Student: What kind of surface does this minibinder cover on its target, a Toprim domain-containing protein from Zophobas morio?
The target sequence is MKFQEIILVEGKGDVERIKQAFPNDEIDFLISHGLGFNEKLLELCRQANESRGLIVFTDPDGPGNKIREKVNEYLNFKCKNAFIDKKKIVDHGKIGVAEAELVDIVEAIKNAVTFEGNNGETIS
The starting binder is MEKPMTKKELEQRLKNILEAAAHMYEAHFKANGGKPDPDEARGIIRVAIDSAKRAKKKYKEQQEAAQ

The two are predicted to dock like this:
Amino acid sequence: MKFQEIILVEGKGDVERIKQAFPNDEIDFLISHGLGFNEKLLELCRQANESRGLIVFTDPDGPGNKIREKVNEYLNFKCKNAFIDKKKIVDHGKIGVAEAELVDIVEAIKNAVTFEGNNGETIS
Amino acid sequence: MEKPMTKKELEQRLKNILEAAAHMYEAHFKANGGKPDPDEARGIIRVAIDSAKRAKKKYKEQQEAAQ
């Protein structure tokens, strides 16, 4: 089945893990390569969000959160955001998307909402 | 909200889509040592194609609504 939204991740490991979580779905990705981002990546993200919708699914760490913030600001907070459960992050070491349990990835993506919608406000 | 996109604006938007895609493809190609990853390449290309299709569709709909 073809997934509607484009998913922004930081690296190839994240792509491989998400594909394992959705083995029967065709998903298209944009990759920021961790700390690397530029105006052209942001513009591509804007185009993706306008055409198919964008889910930002970066790692729950400093660099990943900076990318998420930059993309959300560029898109006026109108893109969806997926988050890994904070409790699993604290358990240990550094847990990014590539290391997350498959069920948690599925839940994060299925529950993705706009940043404003995540605060209890949904724009119709 | 109601100002329709001109044909010149559509063409510039299509050009911007292609330039962003080409730039990101080149960056990913270089980052992967001259061997682009198929998933990265496909994502960039699909975004560009879908964005171009949507922009053209919106332009056509706006032209019909304006007339």

Tutor: It covers adjoining strands, the helices beside them and nearby loops, a mix of hydrophobic and charged side chains. The binder meets this surface with two helices and the loop between them. All structures and effects on binding here are computed, judged from how a prediction rates the interface, and none is measured.

Student: What does the mutation D50Q do to the starting binder?

Tutor: It is predicted to impair binding severely. Asp50, on the binder's second helix, lies against the target's Arg52 and forms a salt bridge with it. Glutamine is longer and neutral, and the variant has no reliable placement on the target. Either the lost charge or the added length could matter in this design, so we keep the start as the running best.

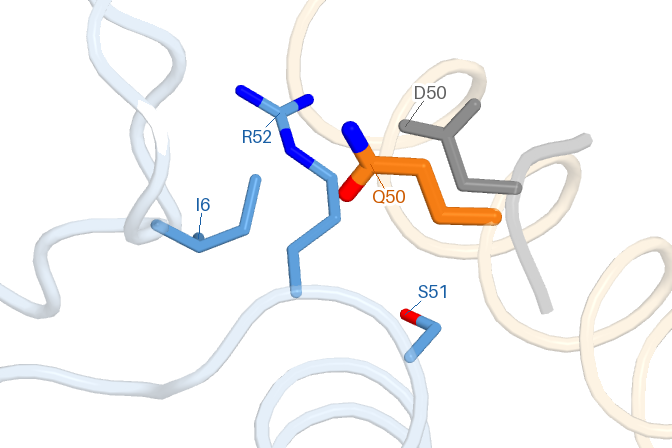
D50Q laid onto the earlier pose near the target's Ser51 and Arg52, with the old side chain gray, the new one orange and target residues blue. These views use one predicted model apiece and draw its polar contacts as dashes; the text counts only contacts that most of the models share.

Student: And R46K?

Tutor: Predicted binding is greatly impaired. The binder's Arg46, also on the second helix, forms salt bridges with the target's Glu26 and Asp28, despite the like charge of the target's Lys2 nearby. Lysine keeps the charge, yet the complex becomes uncertain. I infer that arginine's reach and broad, hydrogen-bonding tip count too.

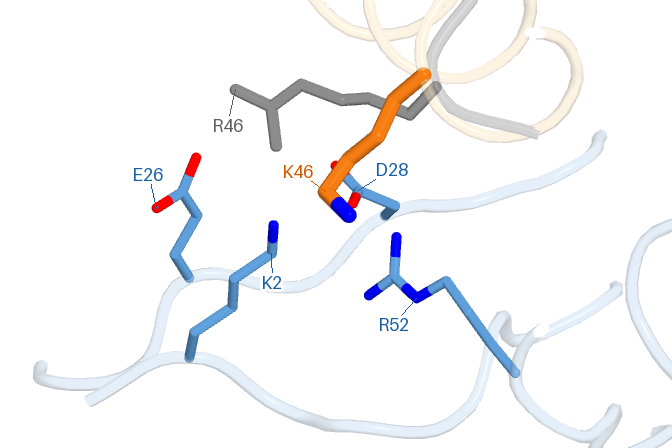
R46K superimposed on the earlier pose, with the target's Lys2, Glu26, Asp28 and Arg52.

Student: How does V47Y fare?

Tutor: A large impairment of binding is predicted. Val47, on the binder's second helix, nestles among the target's Ile6, Leu30, Leu44, Gln47 and Ala48. That mostly hydrophobic hollow suits a compact side chain. Tyrosine is probably too big for it, and no dependable arrangement emerges.

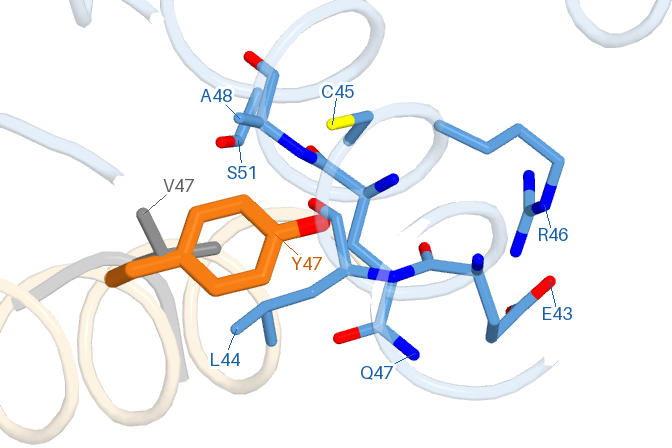
V47Y laid onto the earlier pose beside target residues including Leu44, Gln47 and Ala48.

Student: What about A21I?

Tutor: This mutation is predicted to impair binding. Ala21, on the binder's first helix, only grazes the target's Leu44. Isoleucine offers more hydrophobic surface, but the binder's position becomes doubtful, perhaps because there is little room for a branched side chain.

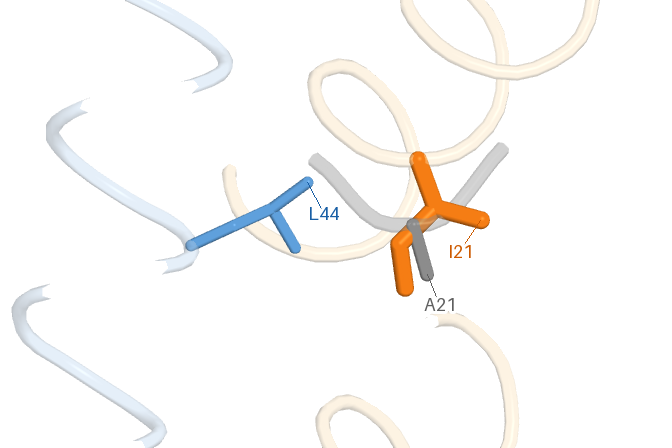
A21I beside the target's Leu44.

Student: What happens with D39A?

Tutor: Binding is expected to be badly impaired. Early in the binder's second helix, Asp39 rests on the target's Val15 and pairs its charge with the target's Lys19. Alanine cannot make that salt bridge, which plausibly explains why the prediction no longer settles on a complex.

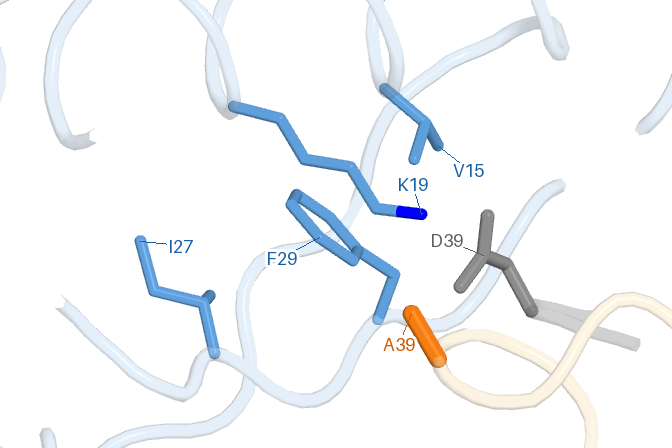
D39A with the target's Val15, Lys19, Ile27 and Phe29.

Student: And if the mutation is M24E?

Tutor: The prediction is a severe impairment of binding. Met24 extends from the binder's first helix across the target's Lys40, Leu41 and Leu44. Glutamate might pair with the lysine, but it would also put a charge against leucines, at a likely cost in shedding water. Its actual contacts are unclear because the docking is unreliable.

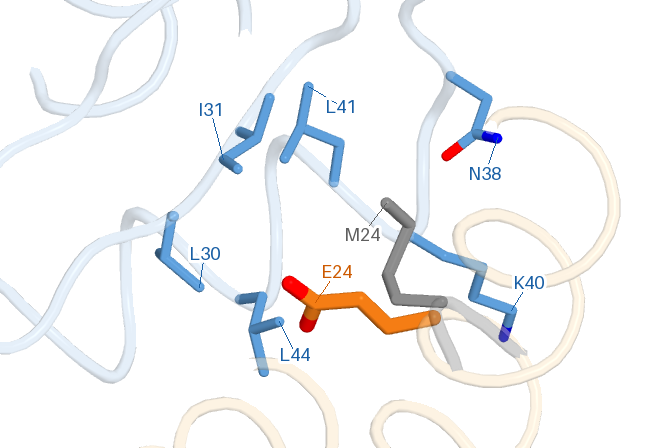
M24E superimposed on the earlier pose, among target residues including Lys40, Leu41 and Leu44.

Student: What does the D37G round show?

Tutor: Glycine there is predicted to impair binding. Asp37 sits in the loop between the binder's helices and touches the target's Lys12. Glycine removes the side chain and its negative charge, and may loosen the loop. The variant cannot be placed with any assurance.

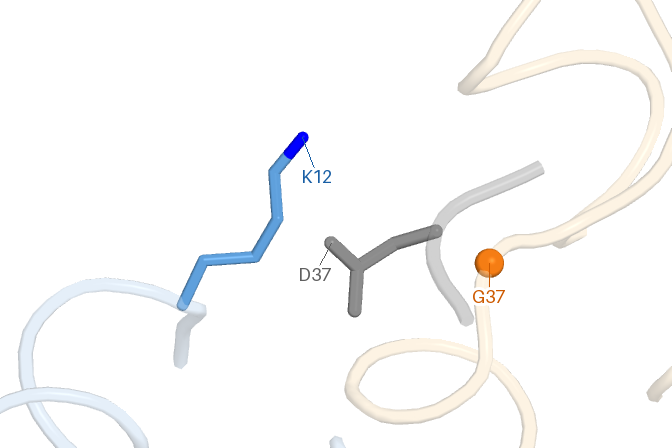
D37G laid onto the earlier pose near the target's Lys12.

Student: What about D37N at the same position?

Tutor: That is predicted to impair binding heavily, again leaving the complex ill defined. Asparagine has nearly the shape of aspartate but no charge. This suggests that the binder's loop benefits from a negative charge near the target's Lys12, although it doesn't explain why asparagine fares worse than glycine.

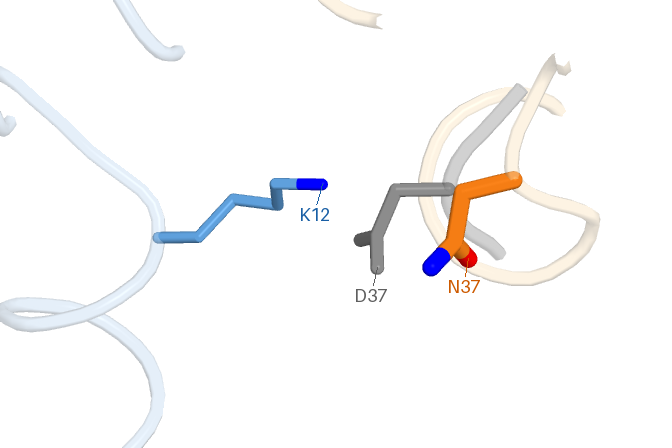
D37N overlaid on the earlier pose, with the target's Lys12.

Student: How does N32R turn out?

Tutor: Impaired binding is the prediction. Asn32, near the end of the binder's first helix, just brushes the target's His33. Arginine could crowd that spot or be repelled by the target's Lys12, but the modelled complex is too uncertain to tell.

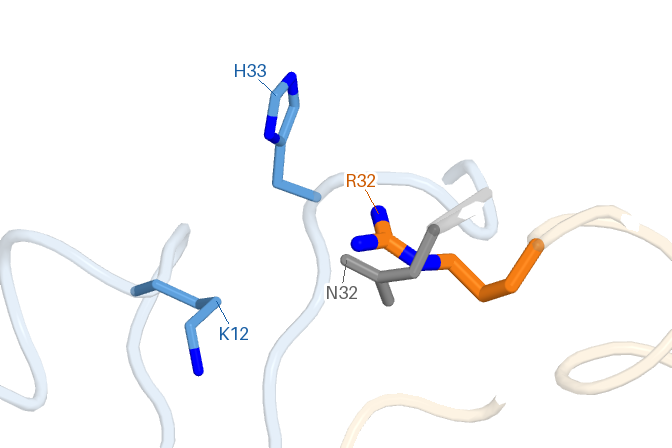
N32R near the target's Lys12 and His33.

Student: And D37E?

Tutor: Predicted binding is essentially unchanged. Glutamate in the binder's loop touches the target's Lys12, as aspartate does. Of the replacements at this position, only this one keeps both the negative charge and the contact, so charge seems to matter more than exact length. With no gain, the running best retains Asp37.

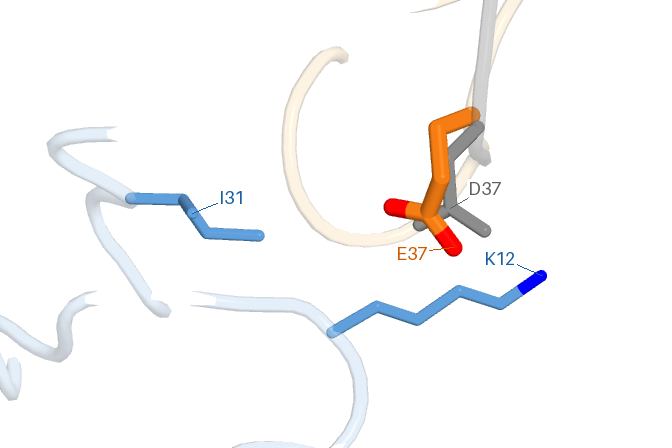
D37E with the target's Lys12 and Ile31.

Student: What is the effect of G43S?

Tutor: It is predicted to impair binding sharply. Gly43, on the binder's second helix, makes faint contact with Phe29 and Leu30 in a target strand. Having no side chain probably lets the helix lie close to that strand. Even serine may wedge them apart, and the variant finds no convincing fit.

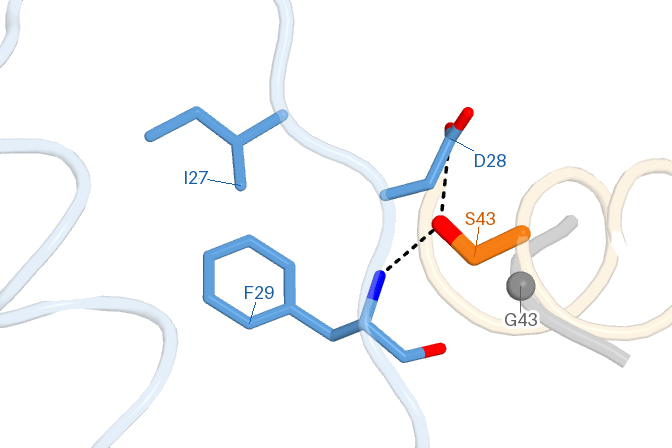
G43S beside the target's Ile27, Asp28 and Phe29.

Student: How about R46Y?

Tutor: Binding is predicted to be impaired, though less than with lysine. Tyrosine cannot reproduce the salt bridges from the binder's Arg46 to the target's Glu26 and Asp28, and its placement is uncertain. Since neutral tyrosine does less harm than positive lysine, charge alone cannot be the explanation. Arginine's particular shape and chemistry seem to suit this spot.

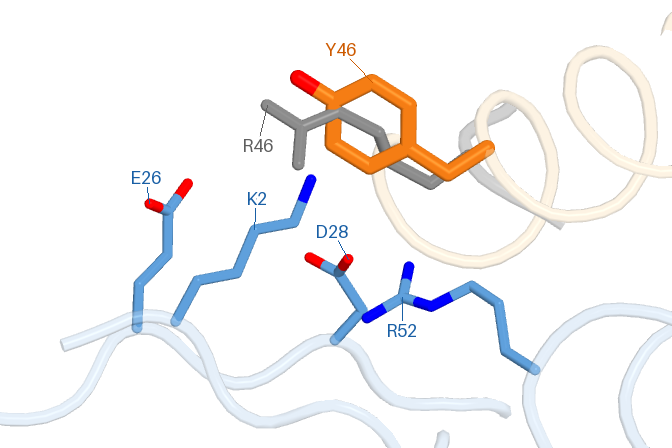
R46Y with the target's Lys2, Glu26, Asp28 and Arg52.

Student: What comes of H28F?

Tutor: The swap is predicted to impair binding. His28, on the binder's first helix, lightly touches the target's His33. Phenylalanine keeps an aromatic ring but has no nitrogens for hydrogen bonding, which may matter here. The prediction gives no trustworthy geometry to check that against.

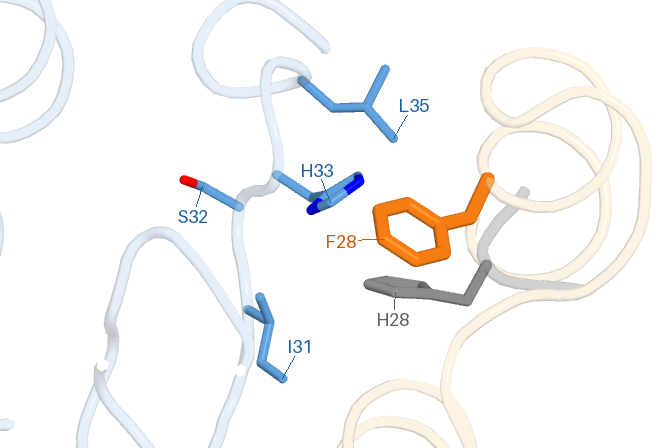
H28F near the target's Ile31, Ser32, His33 and Leu35.

Student: And A41T?

Tutor: This one is predicted to improve binding. Position 41 is on the binder's second helix, and neither alanine nor threonine makes a lasting contact with the target, so the contacts don't explain the gain. An effect on the binder's own shape is possible. The Thr41 variant becomes the running best.

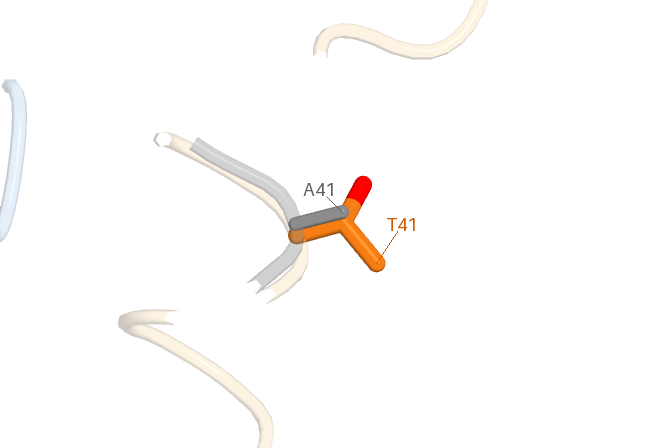
A41T, with no target residue close enough to be drawn.

Student: With Thr41 in place, what does D50S do?

Tutor: The predicted result is greatly impaired binding. Serine cannot keep the salt bridge between the binder's Asp50 and the target's Arg52, and the complex loses definition. Short serine and longer glutamine both lack the charge, which suggests that the design at this stage relies on that pairing.

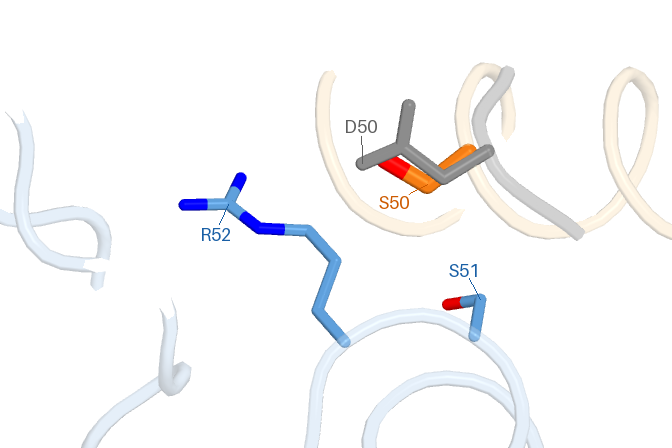
D50S beside the target's Ser51 and Arg52.

Student: What about R42L?

Tutor: Leucine is predicted to impair binding by a wide margin. In the running best, Arg42 on the second helix lies along the target's Glu26 and forms salt bridges with it and with the target's Asp28. A hydrophobic side chain offers those acids no partner, a likely reason that the variant has no clear docking position.

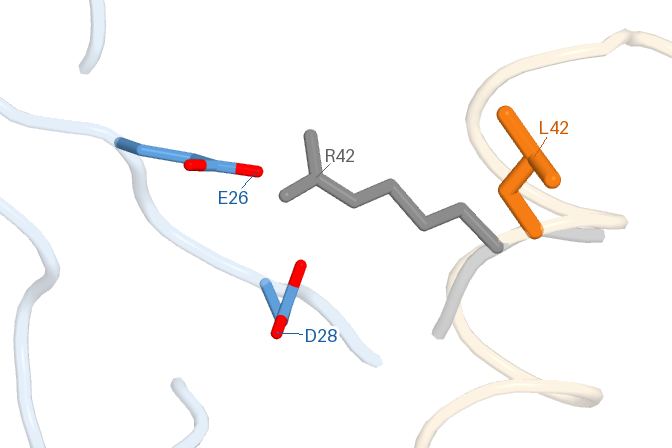
R42L with the target's Glu26 and Asp28.

Student: How does the A31I round go?

Tutor: Improved binding is predicted. Ala31, late in the binder's first helix, has no consistent contact with the target, whereas isoleucine reaches the target's His33 and Leu35. The larger hydrophobic side chain probably covers loop surface that alanine leaves open. Elsewhere, the binder's Ala20 now meets the target's Glu43, and the binder's Asn32 hydrogen bonds to the target's Lys12. Ile31 joins Thr41 in the running best.

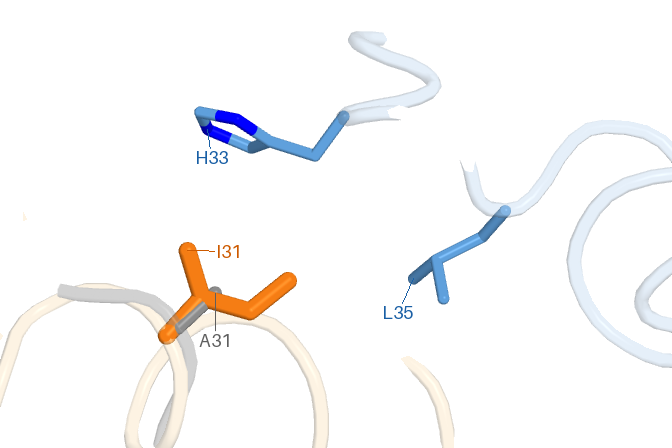
A31I beside the target's His33 and Leu35.

Student: What does A20T do on that design?

Tutor: It is predicted to improve binding. Ala20, on the binder's first helix, touches the target's Glu43 and Leu44, and threonine extends the contact to the target's Gln47. Its methyl and hydroxyl groups plausibly suit this partly polar patch. The binder's Asn16 also gains a hydrogen bond to the target's Glu43.

In exchange, the binder's Ile17, Ile44 and Val47 lose their contacts with the target's Gln47, Leu44 and Ile6, respectively, so the interface appears to resettle. Thr20 is carried forward.

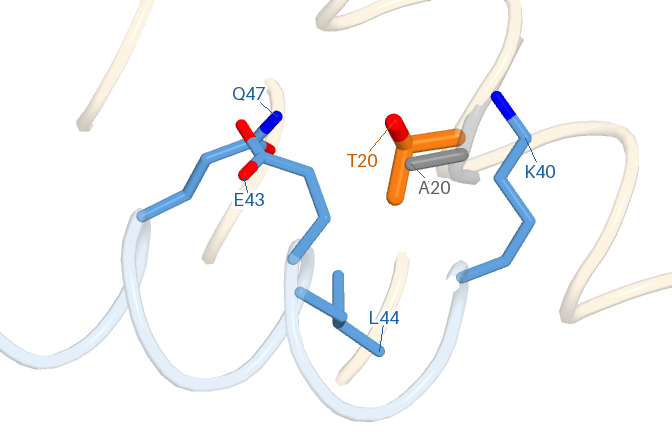
A20T with the target's Lys40, Glu43, Leu44 and Gln47.

Student: And D50S on this running best?

Tutor: This time, predicted binding stays about the same. The binder's Ser50 still lies against the target's Arg52, without a salt bridge, and the binder's Val47 regains contact with the target's Ile6. Since the earlier D50S round, the binder has acquired Ile31 and Thr20, which may together make it less reliant on this charge pair. A mutation's cost can depend on the rest of the design. Serine brings no advantage, so Asp50 stays.

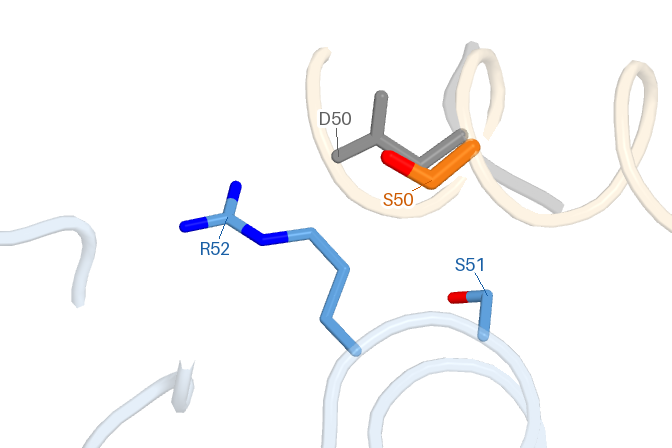
D50S in the binder carrying Thr20, Ile31 and Thr41, near the target's Ser51 and Arg52.

Student: Which design is best overall?

Tutor: The one with A20T/A31I/A41T. It is predicted to improve binding greatly over the start, and its interface is modelled with confidence.
Its sequence is MEKPMTKKELEQRLKNILETAAHMYEAHFKINGGKPDPDETRGIIRVAIDSAKRAKKKYKEQQEAAQ

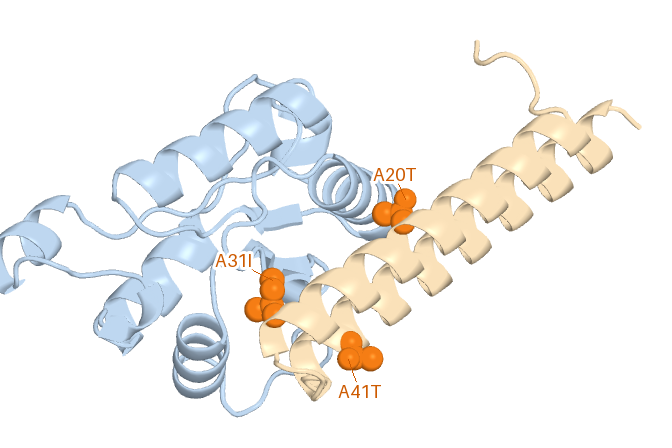
The final complex, with the target pale blue, the binder pale orange and the side chains that differ from the start as orange spheres.

Student: So what does this target want from a binder?

Tutor: The predictions favor a closely fitted hydrophobic center. The binder's compact Val47 sits among the target's Leu30, Leu44 and Ala48, its Met24 covers the target's Leu41 and Leu44, and its Gly43 leaves room for the target strand. On the first helix, they favor a modest side chain like Thr20 against the target's Glu43, Leu44 and Gln47, and a hydrophobic one like Ile31 against the target's His33 and Leu35. The binder's His28, which in the final design hydrogen bonds to the backbone of the target's Ile31, is worth keeping, as is Thr41, though its benefit is unexplained.

Around that center, they favor complementary charges: an acid at binder position 37 near the target's Lys12, the binder's Asp39 facing the target's Lys19, and arginines at binder positions 42 and 46 by the target's Glu26 and Asp28. Of those arginines, only Arg42 retains its salt bridges in the final design. The binder's Asp50 pairs with the target's Arg52, though serine serves about as well in the improved design.

The predictions argue against added bulk at binder positions 21, 43 and 47, glutamate at 24, arginine at 32 and phenylalanine at 28. They also discourage neutral residues at 37, 39 and 42, and treating lysine as a stand-in for arginine at 46.